Q: A lysine near the end of the target chain is ringed by residues from both halves of an antibody Fv. The target is Mediator of RNA polymerase II transcription subunit 20 (mdt-20) from Caenorhabditis briggsae.

Target sequence: MGVSWVFEAEQTAKSVERILEGIGAELMGQFQVDVIPYNPATPSTDYATNIVMHHSKCPQSTFSICPKTDFRVSPKAVCDRGFDLILGKLAGGLVIDNAGKIEINGNEYNIHSDWTVRVGTATQGTTVKGVVVEVEYDPTVIIVQCREMMAEFIKQVFNKYHETQPEIFKITEKPERYSTLDTMWQYLQIAAKLRKKT

Starting antibody: VH: EVQLVQSGAEVKKPGATVKISCKVSGYTFTDYYMNWVQQAPGKGLEWMGWVVPRDGETDYAEKFQGRVTITADTSTDTAYMELSSLRSEDTAVYYCARDKQWWSQWFDPWGQGTTVTVSS VL: DIQMTQSPSSLSASVGDRVTITCKASQSISSYVDWYQQKPGKAPKLLIIAASSLDSGVPSRFSGSGSGTDFTFTISSLQPEDIATYYCQQSFVSRYTFGGGTKVEIK

Folding the sequences together gives this model.
Amino acid sequence: MGVSWVFEAEQTAKSVERILEGIGAELMGQFQVDVIPYNPATPSTDYATNIVMHHSKCPQSTFSICPKTDFRVSPKAVCDRGFDLILGKLAGGLVIDNAGKIEINGNEYNIHSDWTVRVGTATQGTTVKGVVVEVEYDPTVIIVQCREMMAEFIKQVFNKYHETQPEIFKITEKPERYSTLDTMWQYLQIAAKLRKKT
Amino acid sequence: EVQLVQSGAEVKKPGATVKISCKVSGYTFTDYYMNWVQQAPGKGLEWMGWVVPRDGETDYAEKFQGRVTITADTSTDTAYMELSSLRSEDTAVYYCARDKQWWSQWFDPWGQGTTVTVSS
Amino acid sequence: DIQMTQSPSSLSASVGDRVTITCKASQSISSYVDWYQQKPGKAPKLLIIAASSLDSGVPSRFSGSGSGTDFTFTISSLQPEDIATYYCQQSFVSRYTFGGGTKVEIK
């Protein structure tokens, strides 16, 4: 995966897709992201949620984040498919919170081979919570090489959202290699916000 | 140590506006929602609204929609609640309360409370 | 908005008694109920998270249960320092709502 900028759109998924189609984007297929809370089975002195996530672009991976105040200090891991089954069997037990699950389903588009744009509808149960857009620049994993170009792309295509810059894009004292976990953190932040909406 | 410190008590006349501050310390202000809760004398707790300090997004309870404005100043780590067109029934203690974890929606900690008295 | 109906509005019990408070949601909210204690003149204090998980430092005599629409808060053996008003709150979706409160007194 390249560098991604994930944001919530105010428009409907179909409106966003019409914009993409209008600039010649090619539909490449469907995508899915899910965000699944696992909570401690028993009371403790500190309550901590483990968030398990999947992205259809990484079908062999399970992403696990125990979110703290900051991404850098949040325990996190990339695990094999099936990690979810292991969580339920660990001593001290984690219980899946199906009611808190956010699923993002939609379509993936390609623009000039370098750009992948994913447009999805986020749902909690049967309730629609919002529209999520992921803009991926495929050729690099170095944020400083692409962040200004990505902001300009978002501004030109959508005429909006270029000011929603992810926190990871602001950490540039030392170049960091962008990873899939950085994308999943962005989805987690948006899912957390969407869960709080009616 | 996480602390939420609110501004002092206020006495206002009907029709006036009050603005209460909530200064935070001991955590990263932009990582958590800030909530405001009203408690009238002898009454229960009523949630007023929240703000996302990182981007300024808000949501308000229907009862307060149109009169309440909740803001965050990330340069001073301070949240504000402004209530306009004050009425005598707005006499209450007002609390700021943080979400306990940024993923969660549980309020911990709470500020010490600010008493607002609206009298003619 | 989701309505939270809490009962009783007040109760009196003796030291050592088991105290039970109930809260009913107007729609299913899974386990997204939290319980707060408020002593006179003080800010509320979080006791129970997600219907049943005790917050850090909360005595084990406090407990909660329930899922869906019906929730219960229990003090297994009432102590003098437990005199307070107790509130449930739904944390399922924004425009959060509290129950009306239950004032607990010692006989």

Numbering each chain sequentially, how does the antibody sit?

A: That lysine, target K196, meets heavy-chain Y33, D99, S104 and Q105, and light-chain S94. Beside it, heavy-chain W102 and W103 cover a largely hydrophobic patch around target L188 and A192. These structures and all the outcomes are computed predictions, with no measurements behind them.

Q: The start is our first template. Heavy-chain D55 in CDR-H2 forms a salt bridge with target K193, while light-chain F92 in CDR-L3 grazes target A99, Q124 and R195. Should I prioritize heavy-chain D55V + light-chain F92T?

A: No, predicted binding falls sharply. No reliable pose emerges. Losing the salt bridge may hurt, but the two swaps can't be separated.

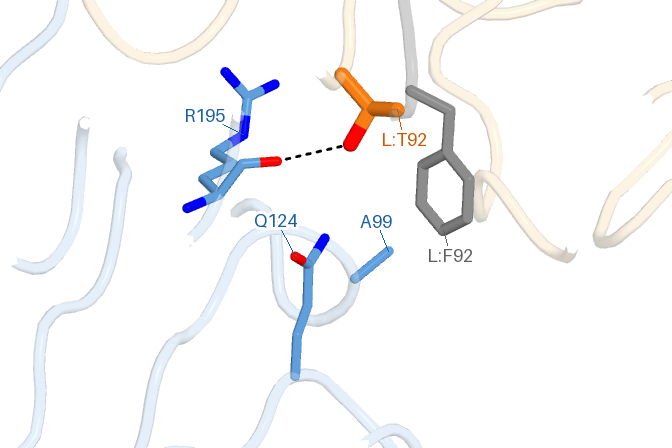
Light-chain F92T beside target A99, Q124 and R195, with the old side chain gray, the new one orange and target residues blue. Throughout, dashed lines are the polar contacts of just the one model drawn; the discussion ignores those that don't recur across predictions.

Q: Heavy-chain Q105 in CDR-H3 rests against target K196, and light-chain L54 in CDR-L2 brushes target S44. Is binding preserved with heavy-chain Q105L + light-chain L54N + light-chain F92Q?

A: Essentially, the prediction says, so the template stays. The pose shifts: L105 still lies against target K196, N54 skims target P43, and Q92 makes a backbone hydrogen bond with target R195. Gains and losses elsewhere may cancel.

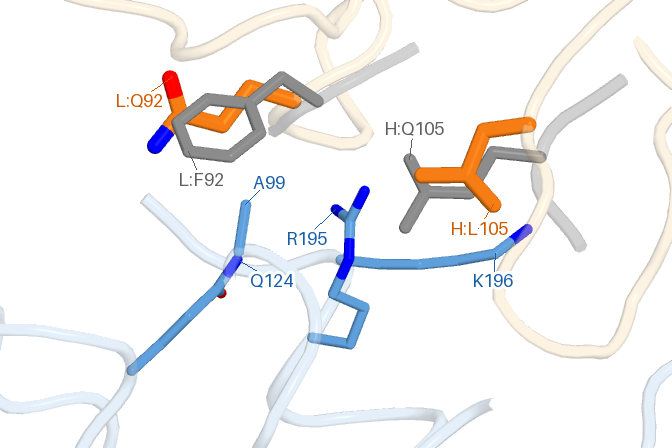
Heavy-chain Q105L and light-chain F92Q with target A99, Q124, R195 and K196.

Q: Heavy-chain Y33 in CDR-H1 leans on target K193 and K196. Heavy-chain S104 and light-chain S94 make backbone hydrogen bonds with K196, and S94 also touches target K197. Is heavy-chain Y33K + heavy-chain S104D + light-chain S94A a downgrade?

A: No, it is a predicted upgrade and becomes the template. D104 forms salt bridges with target R195 and K196, A94 keeps a backbone bond to K196, and K33 has no lasting contact. An acid beside those basic residues plausibly helps, though no design isolates it.

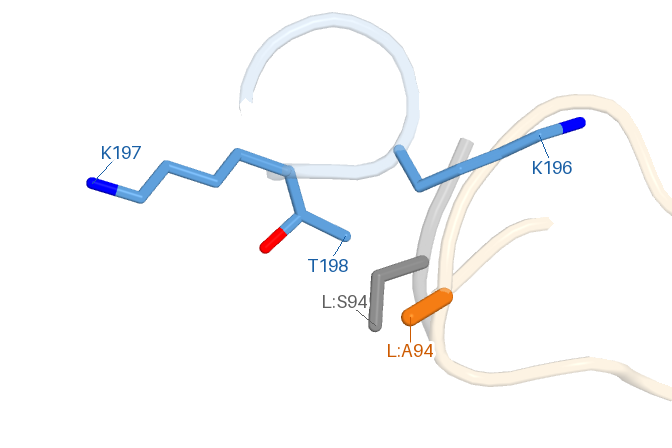
Light-chain S94A with target K196, K197 and T198.

Q: Heavy-chain Q105 now hydrogen-bonds to target K196 as well as resting on it. Does Q105E reduce binding?

A: Yes, predicted binding drops steeply, leaving no dependable pose to explain why. An acid looks attractive beside lysine, but might sit badly near heavy-chain D99 and D104 in this template.

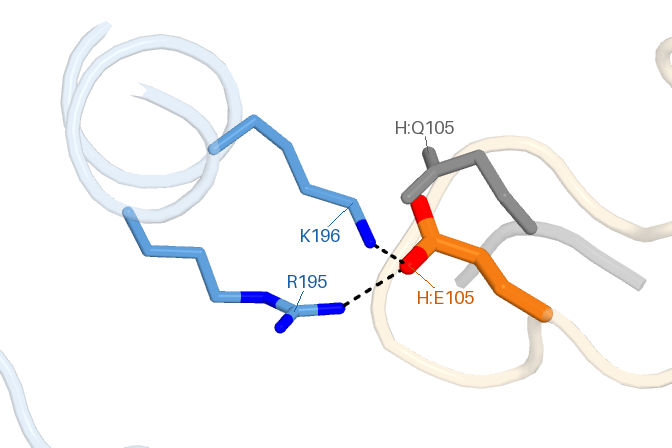
Heavy-chain Q105E with target R195 and K196.

Q: Heavy-chain V52 in CDR-H2 makes no consistent target contact. Which binds more tightly, V52F or the template?

A: The template, by a wide predicted margin. F52 finds no steady partner either, while heavy-chain W103 loses its contact with target T49 and its backbone bond to target R195. The bulky ring may disturb neighboring loops.

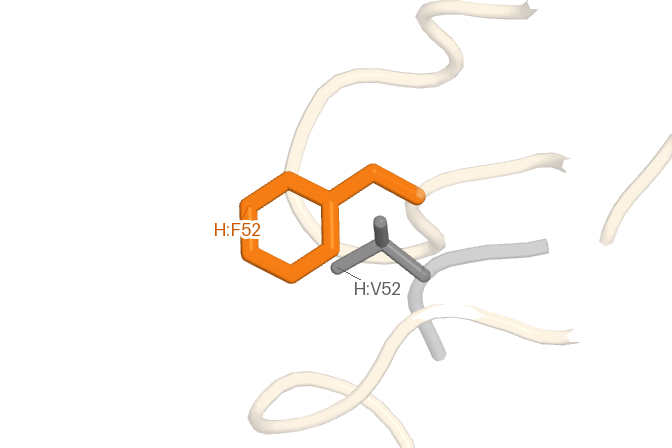
Heavy-chain V52F, with no target residue close enough to draw.

Q: Light-chain Y96 in CDR-L3 only grazes target K196. How does Y96A alter the interaction?

A: Modelled binding is about the same, and the template stays. A96 has no regular target contact, suggesting that the ring contributes little here.

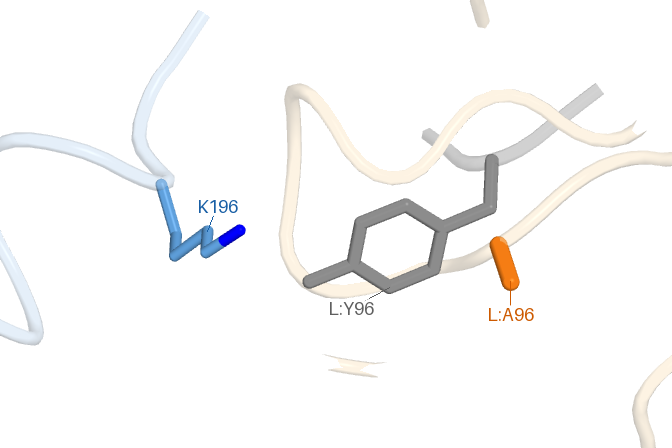
Light-chain Y96A with target K196.

Q: Returning to heavy-chain V52, still without a steady partner, should I prioritize V52E?

A: There is no particular reason to, as expected binding is essentially unchanged. E52 just reaches target K193, which trades a salt bridge with heavy-chain E57 for one with heavy-chain D55. The position seems to tolerate a flexible acid better than a rigid ring. We keep valine.

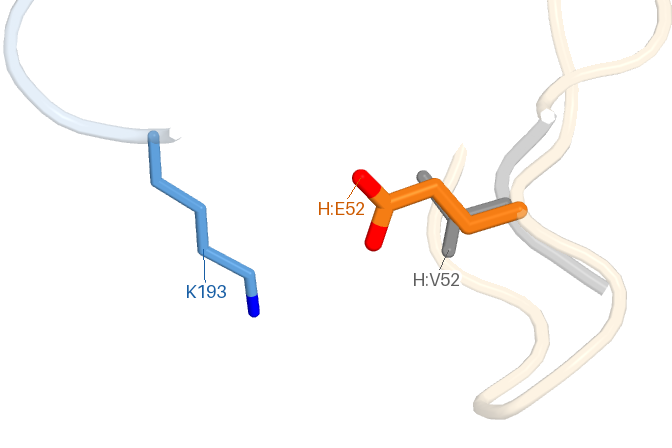
Heavy-chain V52E with target K193.

Q: In heavy-chain CDR-H3, K100 has no stable contact, while W102 lies against target P67, L188, Q189 and A192. Is binding preserved with K100R + W102Y?

A: Preserved and improved in the prediction, making this the template. Y102 keeps target P67, L188 and A192, loses Q189, and lies against K68 and T69. R100 lightly touches target P43, S44 and T45. Tyrosine may suit the patch's polar edge, but either swap could be responsible.

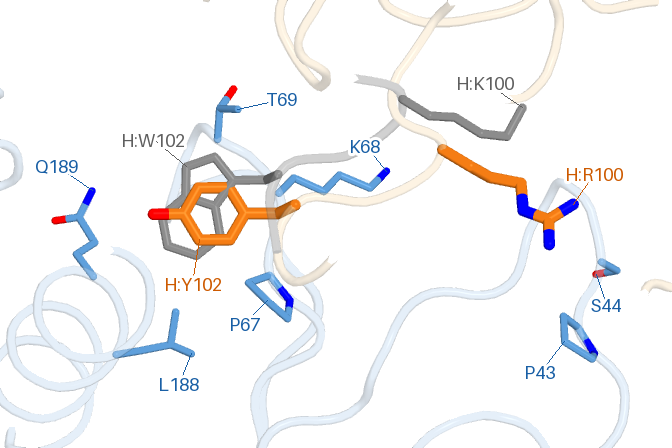
Heavy-chain K100R + W102Y with target P43, S44, P67, K68, T69, L188 and Q189.

Q: Heavy-chain Q105 still hydrogen-bonds to target K196, and light-chain R95 in CDR-L3 has no steady contact. Is heavy-chain Q105D + light-chain R95P a downgrade?

A: No, it is computed as a lateral move and isn't carried forward. D105 forms a salt bridge with target K196, and P95 brushes target T198. Charge alone therefore doesn't explain Q105E; side-chain length or the changed surroundings may matter.

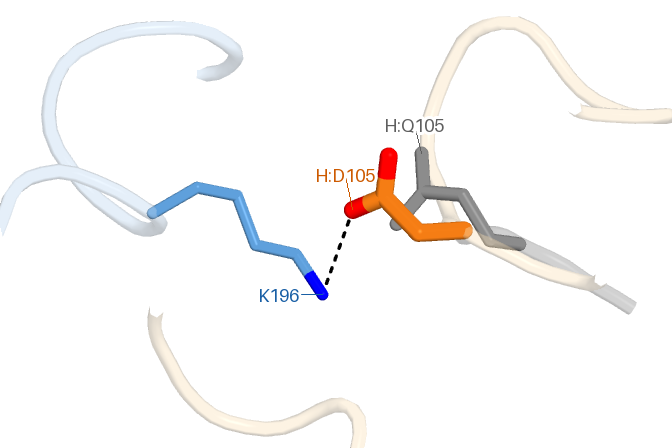
Heavy-chain Q105D with target K196.

Q: Heavy-chain W103 nestles among target V35, P37, T49, I51, L188, A191, A192 and R195, and heavy-chain Q105 retains its bond to target K196. Does W103D + Q105D reduce binding?

A: Yes, the predicted loss is large, with no trustworthy pose. Since Q105D is tolerated alongside R95P, W103D is the likelier cause: it puts a small, charged group where a broad ring covers hydrophobic surface.

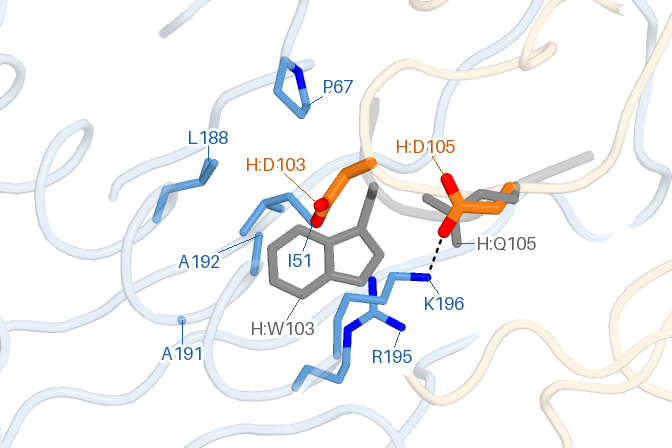
Heavy-chain W103D + Q105D with target I51, P67, L188, A191, A192, R195 and K196.

Q: Light-chain I49, a framework residue, sits against target P43, while light-chain R95 still lacks a partner. Which binds more tightly, I49V + R95S or the template?

A: The variant is predicted to, and becomes the template. V49 keeps target P43, and S95 has no steady contact, so their own contacts don't explain the gain. It may be indirect: heavy-chain D31 gains a backbone bond with target T69, heavy-chain Y32 meets target K68, and light-chain Y96 settles against target K196.

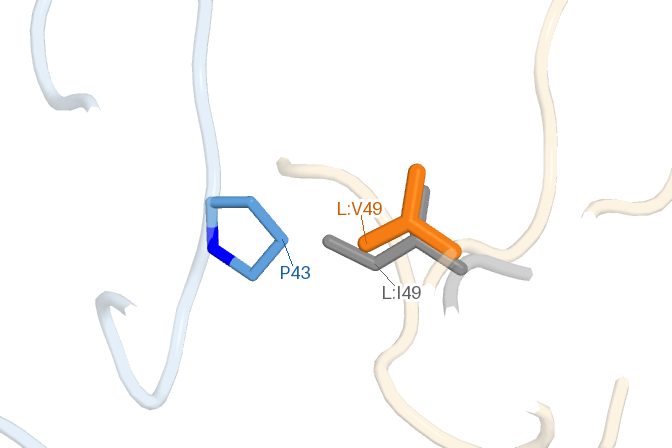
Light-chain I49V with target P43.

Q: In light-chain CDR-L3, S91 makes a backbone hydrogen bond with target K196, and F92 skims target Q124, R195 and K196. How does S91R + F92E alter the interaction?

A: Modelled binding is diminished, so the template stands. R91 keeps the backbone bond, but E92 only grazes target R195 and K196, forming no salt bridge. Some heavy-chain contacts with target S44, K68 and T69 disappear, perhaps because the antibody sits differently.

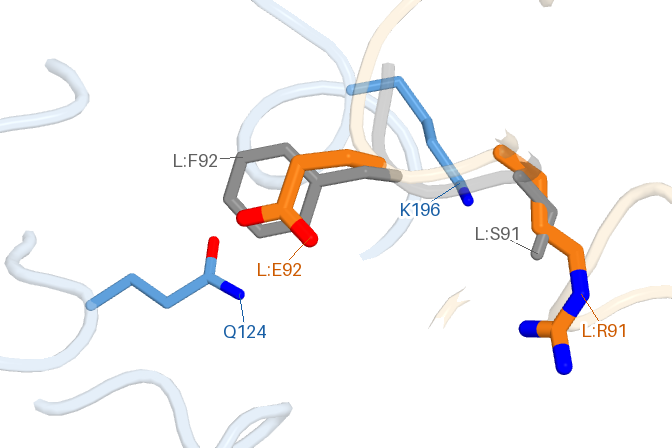
Light-chain S91R + F92E with target Q124 and K196.

Q: Neighboring light-chain V93 lies along target K196, K197 and T198. Should I prioritize V93Q?

A: Not particularly; predicted binding is about level, and valine stays. Q93 still lies against target K196 and T198, though not K197, suggesting some latitude at this position.

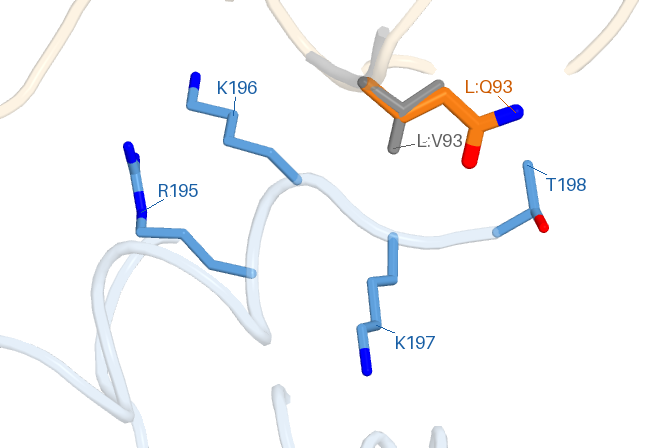
Light-chain V93Q with target R195, K196, K197 and T198.

Q: Heavy-chain Y102 contacts target P67, K68, T69, L188 and A192, while light-chain D55 in CDR-L2 brushes target P43 and S44. Is binding preserved with heavy-chain Y102D + light-chain D55H?

A: No, it is greatly reduced in the prediction. D102 leaves the patch for a salt bridge with target K196 and a backbone bond with target R195. H55 hydrogen-bonds to the backbone of target P43 and rests on S44. These contacts probably can't replace the aromatic packing, although neither swap is tested alone.

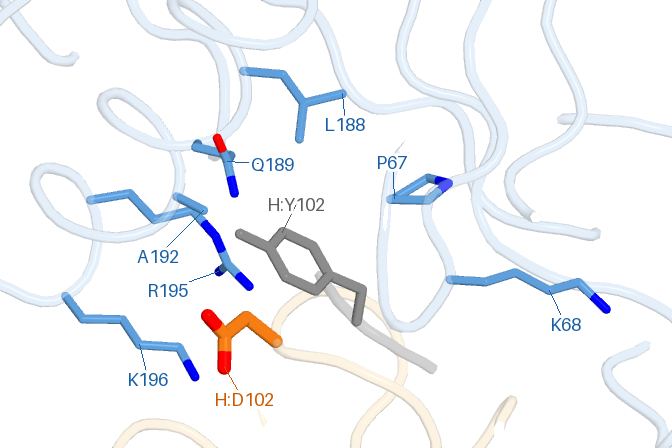
Heavy-chain Y102D with target P67, K68, L188, Q189, A192, R195 and K196.

Q: Which design comes out best overall?

A: The one combining heavy-chain Y33K + K100R + W102Y + S104D with light-chain I49V + S94A + R95S. It is predicted to bind far better than the start, with a confidently modelled interface.

Its sequence: VH: EVQLVQSGAEVKKPGATVKISCKVSGYTFTDYKMNWVQQAPGKGLEWMGWVVPRDGETDYAEKFQGRVTITADTSTDTAYMELSSLRSEDTAVYYCARDRQYWDQWFDPWGQGTTVTVSS VL: DIQMTQSPSSLSASVGDRVTITCKASQSISSYVDWYQQKPGKAPKLLIVAASSLDSGVPSRFSGSGSGTDFTFTISSLQPEDIATYYCQQSFVASYTFGGGTKVEIK

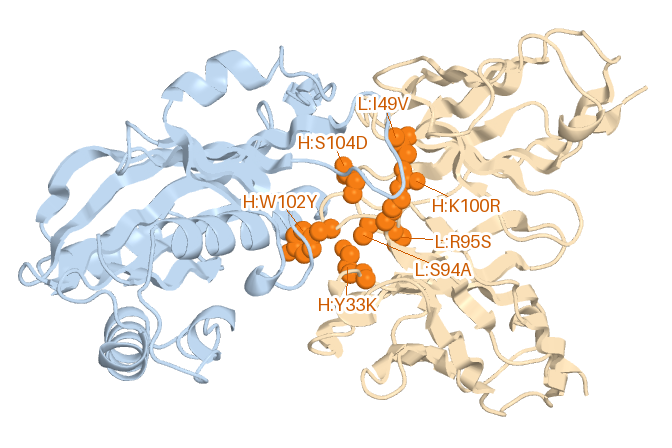
The whole final complex, with the target pale blue, the binder pale orange and side chains that differ from the start as orange spheres.

Q: What does this target want from a binder?

A: The predictions favor aromatic rings on the hydrophobic patch around target L188 and A192: tryptophan at heavy-chain 103, with tyrosine or tryptophan at 102. Beside them, they favor designs with aspartate at heavy-chain 104, pairing with target R195 and K196.

Light-chain 91 and 94 hold target K196 through backbone bonds, and both are small in the best design. At the edges, heavy-chain CDR-H1 meets target K68 and T69, while light-chain V49 and heavy-chain R100 cover the target's P43 to T45 loop.

The predictions argue against acids replacing either central aromatic, a bulky ring at heavy-chain 52 and glutamate at heavy-chain 105. They also disfavor the pairs light-chain S91R + F92E and heavy-chain D55V + light-chain F92T. Although the site is rich in basic residues, an added acid seems useful only where it reaches a partner without sacrificing hydrophobic packing.